Questions and answers on a minibinder for a HigB family toxin

What is the target, and how does the starting design sit on it? The target is a HigB family toxin of a type II toxin-antitoxin system, from a Poribacteria bacterium; the sequence may be one domain of it. The binder is a 92-residue minibinder made mostly of helices. Every structure and every outcome described here is computed, a forecast of interface quality that no experiment has tested.

Target sequence: MRIDRENELAKFAERHPNTRASLNHWAQLMREGSFKSIIELREAFGRVAPVKVRPKRFNRDSITLTVFNISGNDARLIAVVHYAKQVVIIDQVLTHDEYDTGNWRK

Starting design: GKMSLRELEKKLEEEAANFLMDMFDDADIDPFEDEEEEDEEEFLDDYDELRDALFEYLQKKHGVEVPEEIKERIKRRVAREVKRRMRRKKRQ

Modelled complex:
């Protein structure tokens, strides 16, 4: 799949260098794969789930975000996945603590 | 003699509920947190791609084709069961 806003991975890895290898692995698997559903994403990435949200930043009533748990609790990657277009758009990469605040849903 | 349609329906319902609970638990997500309570049985209608993928997966796994009427029944019962399990988990 094509990764949009991939630079968000490098930005997070600069702040949290211990996550760089895991984020690079995620990006490699995502680029090399062709995933047609959340079922296939879970088969490849493990802990992945969709969540419907109504965040102001997308200028919509609602949108489905896809949450990847990267290497246990090292990072949470929030993305919009367009399965038909085969595009993943990285919204945010968060620490476990940042994720737990719930602010990413707003 | 063999597994009846009713037994298959119950089996698919249990497997779907288990799958969804595992998936949302892995990500530490309560999918009902922002939902209106009156629409809880229609939860999977808001997750069209997930619902469709899950039924495709279950049909392939069991080598069956599920009539649409039965899919609708399973969908509603699964939504109710997942919400019940999520509520129970939060109270603990």
């Amino acid at each position: 799949m094509r990764i949009d806003r991939e630079n968000e991975l490098a930005k997070f890895a600069e702040r949290h260098p211990n996550t760089r290898a895991s984020l690079n692995h995620w990006a490699q698997l995502m680029r090399e794969g062709s995933f047609k559903s959340i079922i296939e994403l879970r088969e490849a990435f493990g802990r992945v789930a969709p969540v419907k949200v109504r965040p102001k930043r997308f200028n919509r009533d609602s949108i489905t975000l896809t949450v990847f748990n990267i290497s246990g609790n090292d990072a949470r990657l929030i993305a919009v996945v367009h399965y038909a277009k085969q595009v993943v758009i990285i919204d945010q990469v968060l620490t476990h603590d940042e994720y737990d605040t719930g602010n990413w849903r707003k | 003699g063999k597994m009846s349609l009713r037994e298959l329906e119950k089996k698919l319902e249990e497997e779907a509920a288990n799958f969804l609970m595992d998936m949302f638990d892995d990500a530490d997500i309560d999918p009902f947190e922002d939902e209106e309570e009156e629409d809880e049985e229609e939860f999977l209608d808001d997750y069209d791609e997930l619902r469709d993928a899950l039924f495709e997966y279950l049909q392939k796994k069991h080598g069956v084709e599920v009539p649409e009427e039965i899919k609708e029944r399973i969908k509603r019962r699964v939504a109710r069961e997942v919400k019940r399990r999520m509520r129970r988990k939060k109270r603990q």

In the starting model, the binder's first helix lies along a mixed surface. Its Phe19 touches the target's Ile39, Met23 reaches Arg42, Ala49 and Pro50, Phe24 rests on Pro50, and Asp26 forms a salt bridge with Arg42. Further along, the binder's Asp46 pairs with the target's Lys52, Tyr47 covers Pro50, Val51 and Lys52, and the third helix adds Glu49 against Tyr83, Leu50 against Ile38 and Tyr57 against Ile39. The target thus offers greasy patches ringed by positive charge. Each round below changes the current lead, which at first is this design.

What happens if Asp26Asn and Ala27Phe are made together in the first helix? Asp26 holds Arg42 by charge and lies against Arg47, while Ala27 offers only a backbone hydrogen bond to Tyr99. The pair is expected to make little difference, so the current lead stays. Phe27 spreads over Arg47, Val48, Ala49, Val67, Phe68, Asn69, Arg76 and Tyr99, but Asn26, being neutral, loses the salt bridge. Those effects may offset each other, though the round cannot separate them.

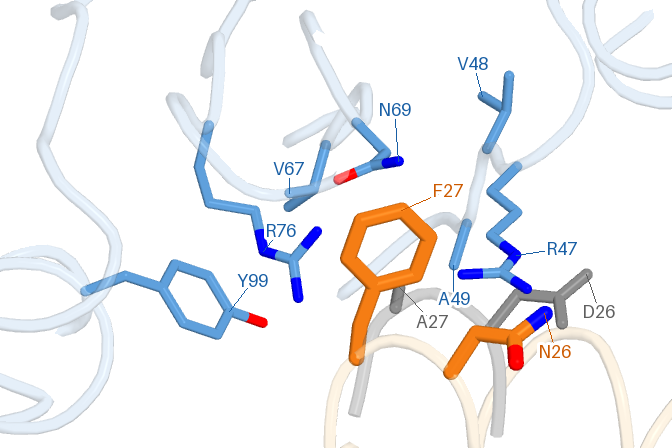
Ala27Phe and Asp26Asn near the target's Arg47, Val48, Ala49, Val67, Asn69, Arg76 and Tyr99, with the old side chains in gray, the new ones in orange and the target's residues in blue. Throughout, dashed lines are the polar contacts of just the one model drawn; the description keeps to bonds found in a majority of the models.

Can a flexible side chain replace the ring at position 24? Phe24Met is tested alone; the Phe sits on the target's Pro50. This mutation is expected to hurt badly, and it is dropped. Met24 keeps no steady contact with the target, and Tyr47 loses its hold on Val51 and Lys52. Met lacks the flat aromatic face of Phe, which is a likely part of the reason.

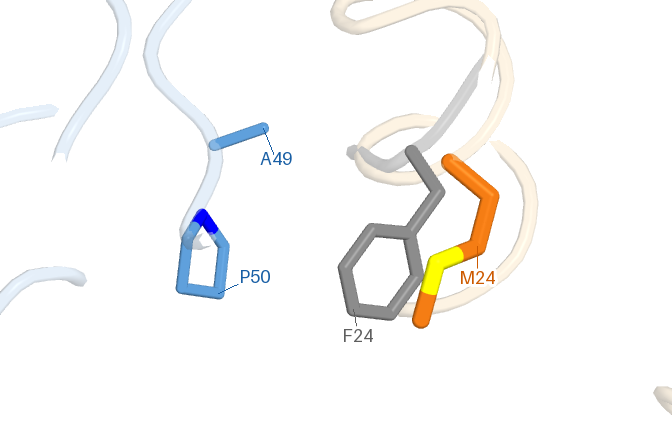
Phe24Met beside the target's Ala49 and Pro50.

Would more grease on the third helix help? Glu49Leu and Ala53Leu go in together. Glu49 lies against the target's Tyr83, and Ala53 only just reaches Ser37 and Ile39. A large loss is predicted, and the current lead is kept. Leu49 finds no steady partner, Leu53 touches only Ser37, and contacts by Phe24 and Tyr47 disappear as well. Perhaps the added oily surface goes largely unused, but neither mutation can be blamed on its own.

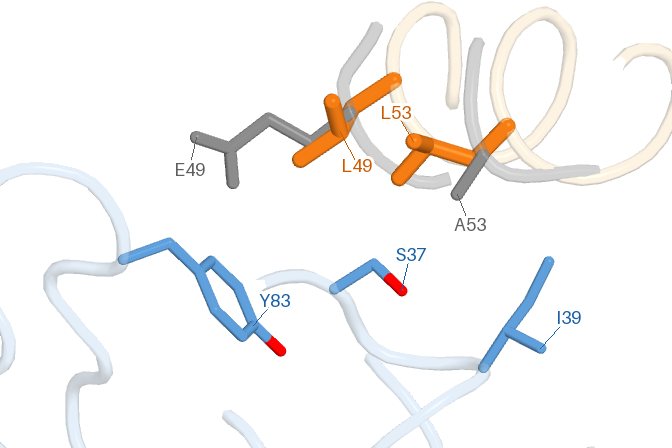
Ala53Leu and Glu49Leu near the target's Ser37, Ile39 and Tyr83.

How much does Leu54 matter, given that it hardly meets the target? Leu54Ala trims this third-helix residue, whose only neighbor across the interface is Ile39, at the edge of contact. The mutation is expected to hurt a great deal and is not kept. Ala54 touches nothing on the target, and the rest of the interface rearranges: Met23 gains Ile38 and Asp46 pairs with the target's Arg54, while Phe24 and Tyr47 let go of Pro50 and Asp34 loses Arg105. Such a small direct contact does not explain so large a drop.

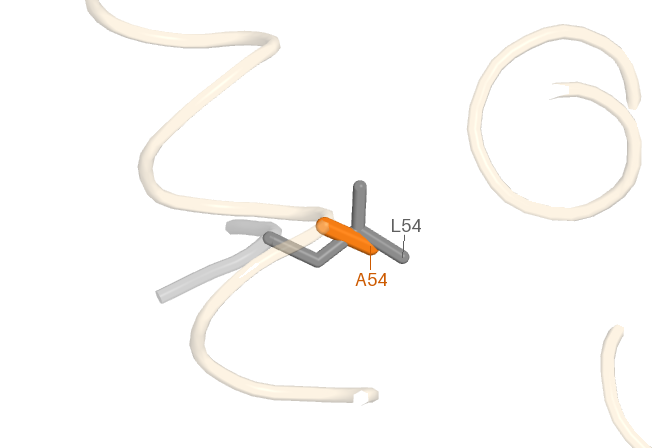
Leu54Ala, with the old binder laid onto the new pose and no target residue close enough to be drawn.

Does a positive charge suit position 27? Ala27Lys is made along with Glu49Ser. As before, Ala27 gives a backbone hydrogen bond to Tyr99, and Glu49 lies against Tyr83. Together they are expected to hurt badly, so the current lead is unchanged. Lys27 does make contacts, including hydrogen bonds to Asn69 and to the backbone of Arg47, but it brings positive charge near Arg47 and Arg76, which likely repel it. Ser49 loses Tyr83, so the blame may be shared.

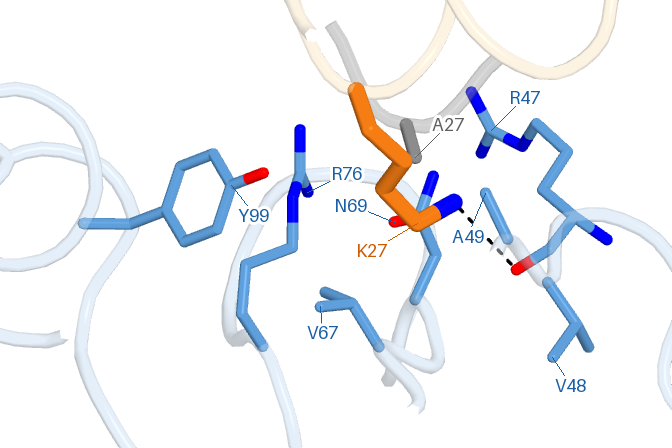
Ala27Lys near the target's Arg47, Val48, Ala49, Val67, Asn69, Arg76 and Tyr99.

What if the third helix keeps its acid but shortens it, while gaining a ring nearby? This is Glu49Asp with Leu54Phe. Glu49 meets Tyr83, and Leu54 sits at the fringe of Ile39. The forecast is again a large loss, and the pair is discarded. Phe54 now rests on Ile39, and Asp28 gains a salt bridge with the target's Arg76, yet Asp49, one carbon shorter, is left at the margin of Tyr83. The gained contacts do not explain the result, and the two mutations cannot be told apart.

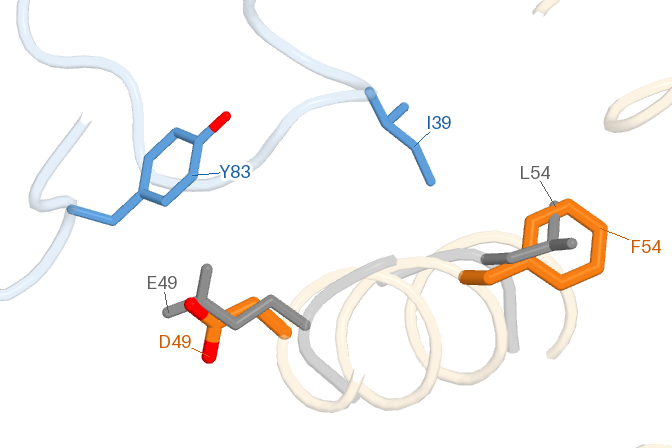
Leu54Phe and Glu49Asp near the target's Ile39 and Tyr83.

Is the aromatic ring at position 57 needed? Tyr57Asp replaces a third-helix residue that lies on Ile39. The change is expected to be close to neutral, and the current lead stands. Asp57 still touches Ile39 but comes near the target's Glu43, a like charge. Elsewhere Asp28 pairs with Arg76 and Phe24 loses Pro50. Gains and losses of this kind may roughly cancel.

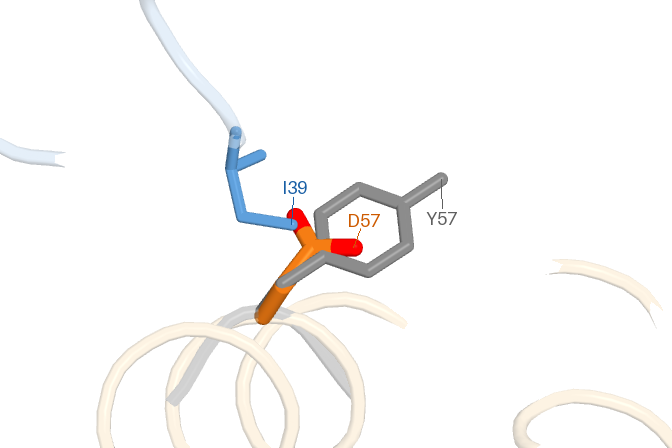
Tyr57Asp beside the target's Ile39.

And if position 24 receives a larger ring instead? Phe24Trp starts from the same Phe, resting on Pro50. This mutation is expected to help, and it is carried forward into the current lead. The Trp side chain forms a hydrogen bond to the backbone of Pro50, something Phe cannot do, and that is a plausible source of the gain. It comes even though Asp34 loses its salt bridge with Arg105.

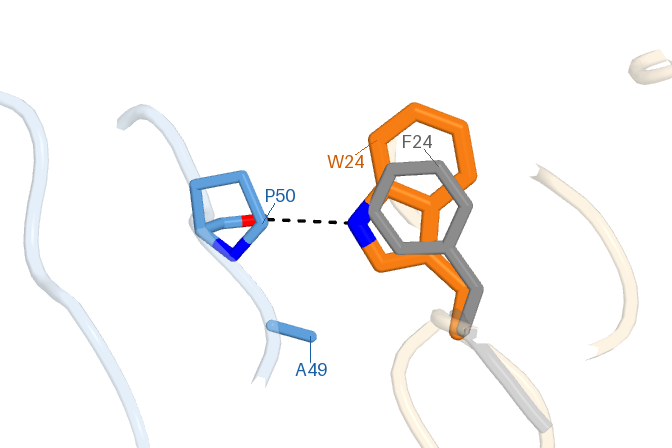
Phe24Trp beside the target's Ala49 and Pro50.

With Trp24 in place, what do Ala27Leu and Asp46Gln do together? In this lead, Ala27 makes backbone hydrogen bonds to Arg76 and Tyr99, and Asp46, on the second helix, lies against Lys52. The pair is expected to help, and both mutations join the current lead. Leu27 covers Arg47, Val48, Ala49, Val67, Asn69 and Arg76 and keeps the backbone bond to Tyr99. Gln46 stays on Lys52 and adds a backbone hydrogen bond to it. Filling the space beside Ala27 with a greasy side chain is a likely reason, but this round alone does not divide the credit.

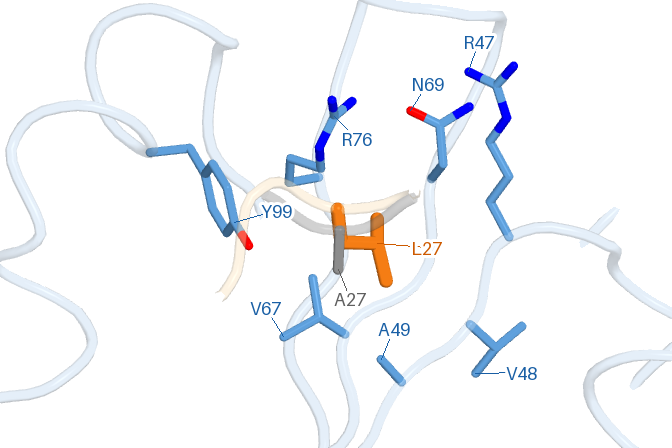
Ala27Leu near the target's Arg47, Val48, Ala49, Val67, Asn69, Arg76 and Tyr99.

Which of those two mutations matters more? Gln46Asp restores the acid while leaving Leu27 alone. Gln46 touches Lys52 and bonds to it through its backbone. Little change is predicted, so the lead keeps Gln46. Asp46 still meets Lys52 and pairs with Arg54. Since undoing this half costs almost nothing, Leu27 probably supplies most of the earlier gain.

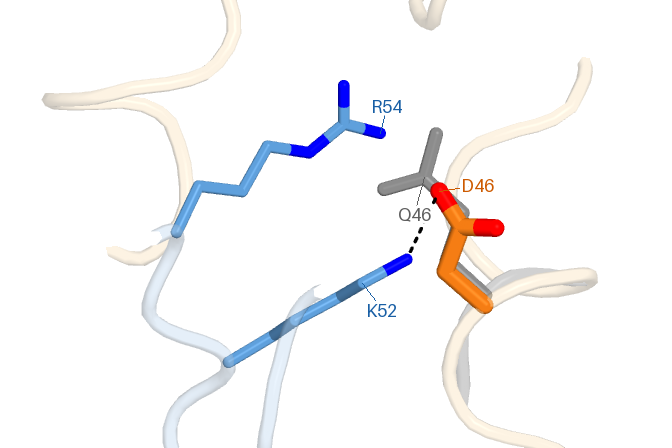
Gln46Asp near the target's Lys52 and Arg54.

Do residues away from the interface have an influence? Ala17Val, in the first helix, is combined with Glu35Asp, in a loop; neither old residue has a steady contact with the target. The outcome is expected to be about level, and the lead is unchanged. Neither new residue finds a contact, though Gln46 drops its side-chain contact with Lys52. Mutations this far from the target would be expected to matter little.

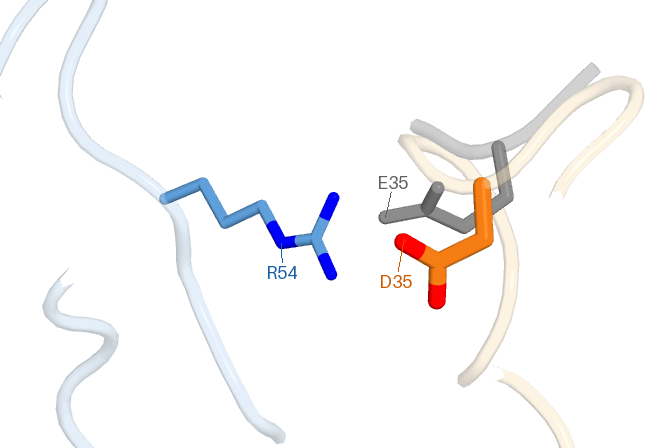
Glu35Asp near the target's Arg54.

Could position 26 also become greasy? Asp26Phe removes the acid that pairs with Arg42 and lies on Arg47. It is expected to hurt badly, and Asp26 stays. Phe26 touches Arg47, Val48, Ala49, Asn69 and Arg76, but Leu27 gives up Val48, Asn69 and Arg76. The new ring seems to take over ground Leu27 already held, at the price of a salt bridge.

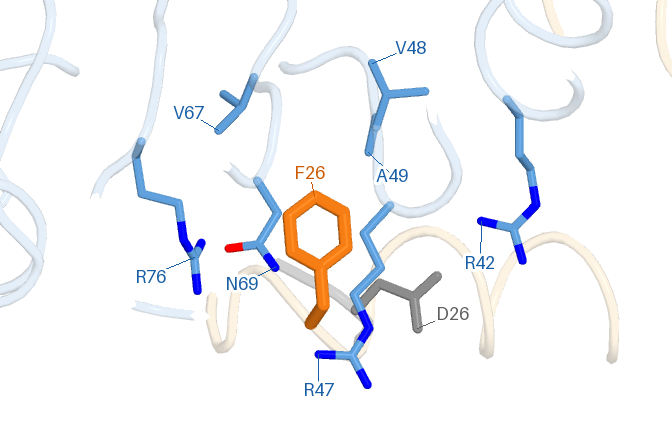
Asp26Phe near the target's Arg42, Arg47, Val48, Ala49, Val67, Asn69 and Arg76.

Would a polar ring improve on Leu27? Leu27Tyr replaces a side chain that already covers Arg47, Val48, Ala49, Val67, Asn69 and Arg76. A large loss is predicted, so Leu27 remains. Tyr27 keeps all those contacts, adds Phe68 and Tyr99, and forms side-chain hydrogen bonds to the backbones of Arg47 and Asn69. On contacts alone it looks richer, so they do not explain the drop; only Asp30's backbone bond to Arg105 is lost nearby.

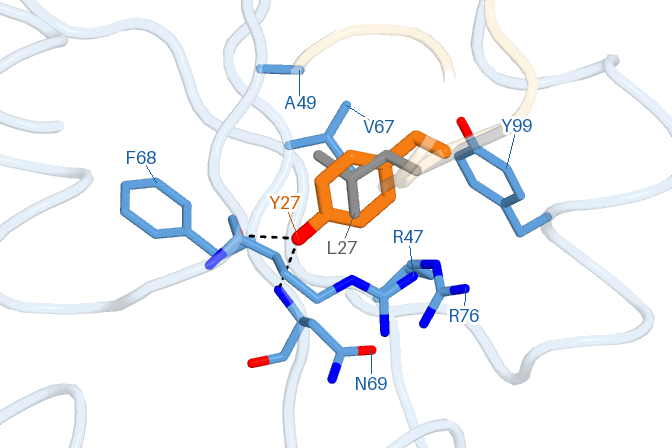
Leu27Tyr near the target's Arg47, Ala49, Val67, Phe68, Asn69, Arg76 and Tyr99.

Does the charge on the loop residue Glu35 count? Glu35Gln removes it from a side chain with no steady target contact. The prediction barely moves, and the lead stays as it was. Gln35 makes no steady contact either, which fits a position outside the working interface.

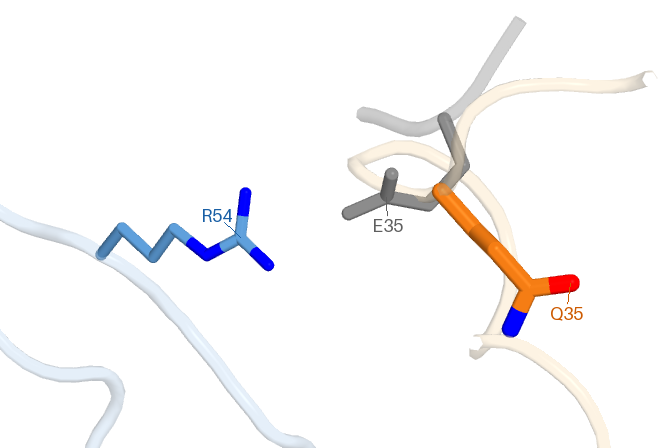
Glu35Gln near the target's Arg54.

Can Phe19 gain from a hydroxyl? Phe19Tyr is paired with Arg88Glu on the fourth helix. Phe19 touches Ile39 and Arg42, while Arg88 has no steady contact with the target. The two are expected to leave binding about where it was, and neither is adopted. Tyr19 keeps both neighbors and adds a hydrogen bond to Arg42, but Gln46 loses its side-chain contact with Lys52, which may balance it.

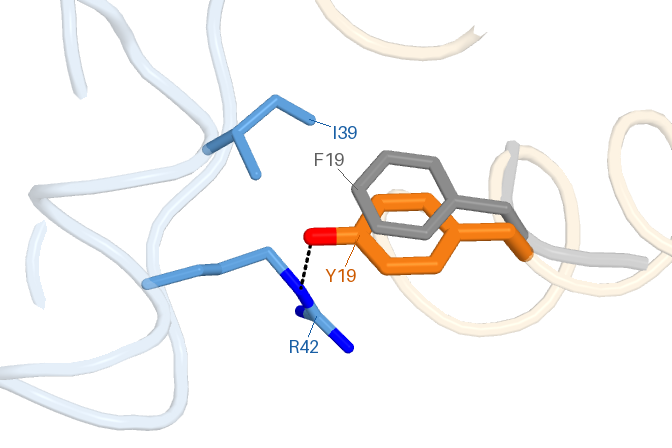
Phe19Tyr near the target's Ile39 and Arg42.

And with a different partner? Phe19Tyr returns with Ala17Val, Phe19 again on Ile39 and Arg42 and Ala17 without a steady contact. Again no real change is expected, and the lead holds. Tyr19 keeps Ile39 and Arg42, this time without the hydrogen bond, and Val17 touches nothing. The ring, which both residues share, seems to be what counts here.

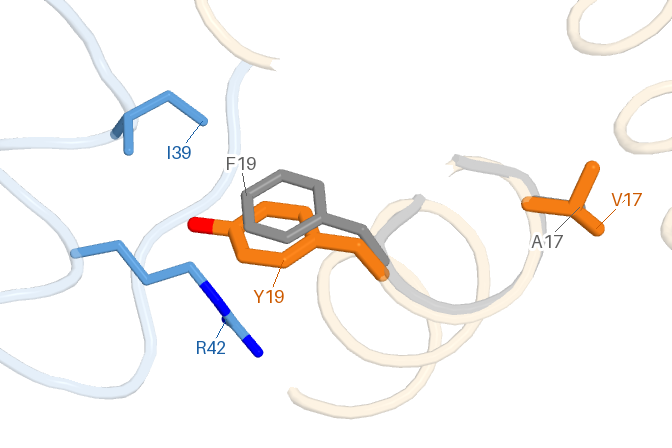
Phe19Tyr and Ala17Val near the target's Ile39 and Arg42.

Which design comes out on top? It is the starting design with Phe24Trp, Ala27Leu and Asp46Gln, and it is predicted to be much better than the start.

Final design: GKMSLRELEKKLEEEAANFLMDMWDDLDIDPFEDEEEEDEEEFLDQYDELRDALFEYLQKKHGVEVPEEIKERIKRRVAREVKRRMRRKKRQ

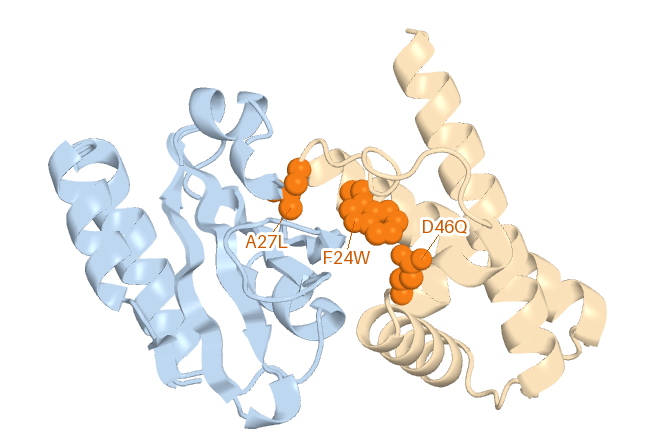
The whole final complex, with the target in pale blue, the binder in pale orange and the side chains that differ from the start as orange spheres.

What, then, does this target want from a binder? The predictions favor a first helix that carries most of the interface. Position 24 wants a large aromatic side chain against Pro50: Trp is favored over Phe, and Met is strongly disfavored. Position 27 wants a mid-sized greasy residue facing Val48, Ala49 and Val67. Leu does best there; Tyr is a clear step down, Lys fares badly in a pair, and Phe, also paired, brings no gain over Ala. Position 26 favors an acid for Arg42, and Phe there is costly; Asn was tried only alongside Phe27, so its own effect is open. Position 19 accepts Phe or Tyr on Ile39 and Arg42.

Elsewhere, position 46 takes Gln or Asp beside Lys52 about equally well, and Tyr57 can become Asp at little predicted cost. On the third helix, keeping Glu49 and Leu54 is the cautious choice. All three replacements of Glu49 fall in rounds with large predicted losses, but always with a second mutation; Leu54Ala does harm by itself. Positions 17, 35 and 88 look tolerant in the changes tried. Above all, avoid counting contacts as proof of progress: Tyr27 gains several and is still predicted to be much worse.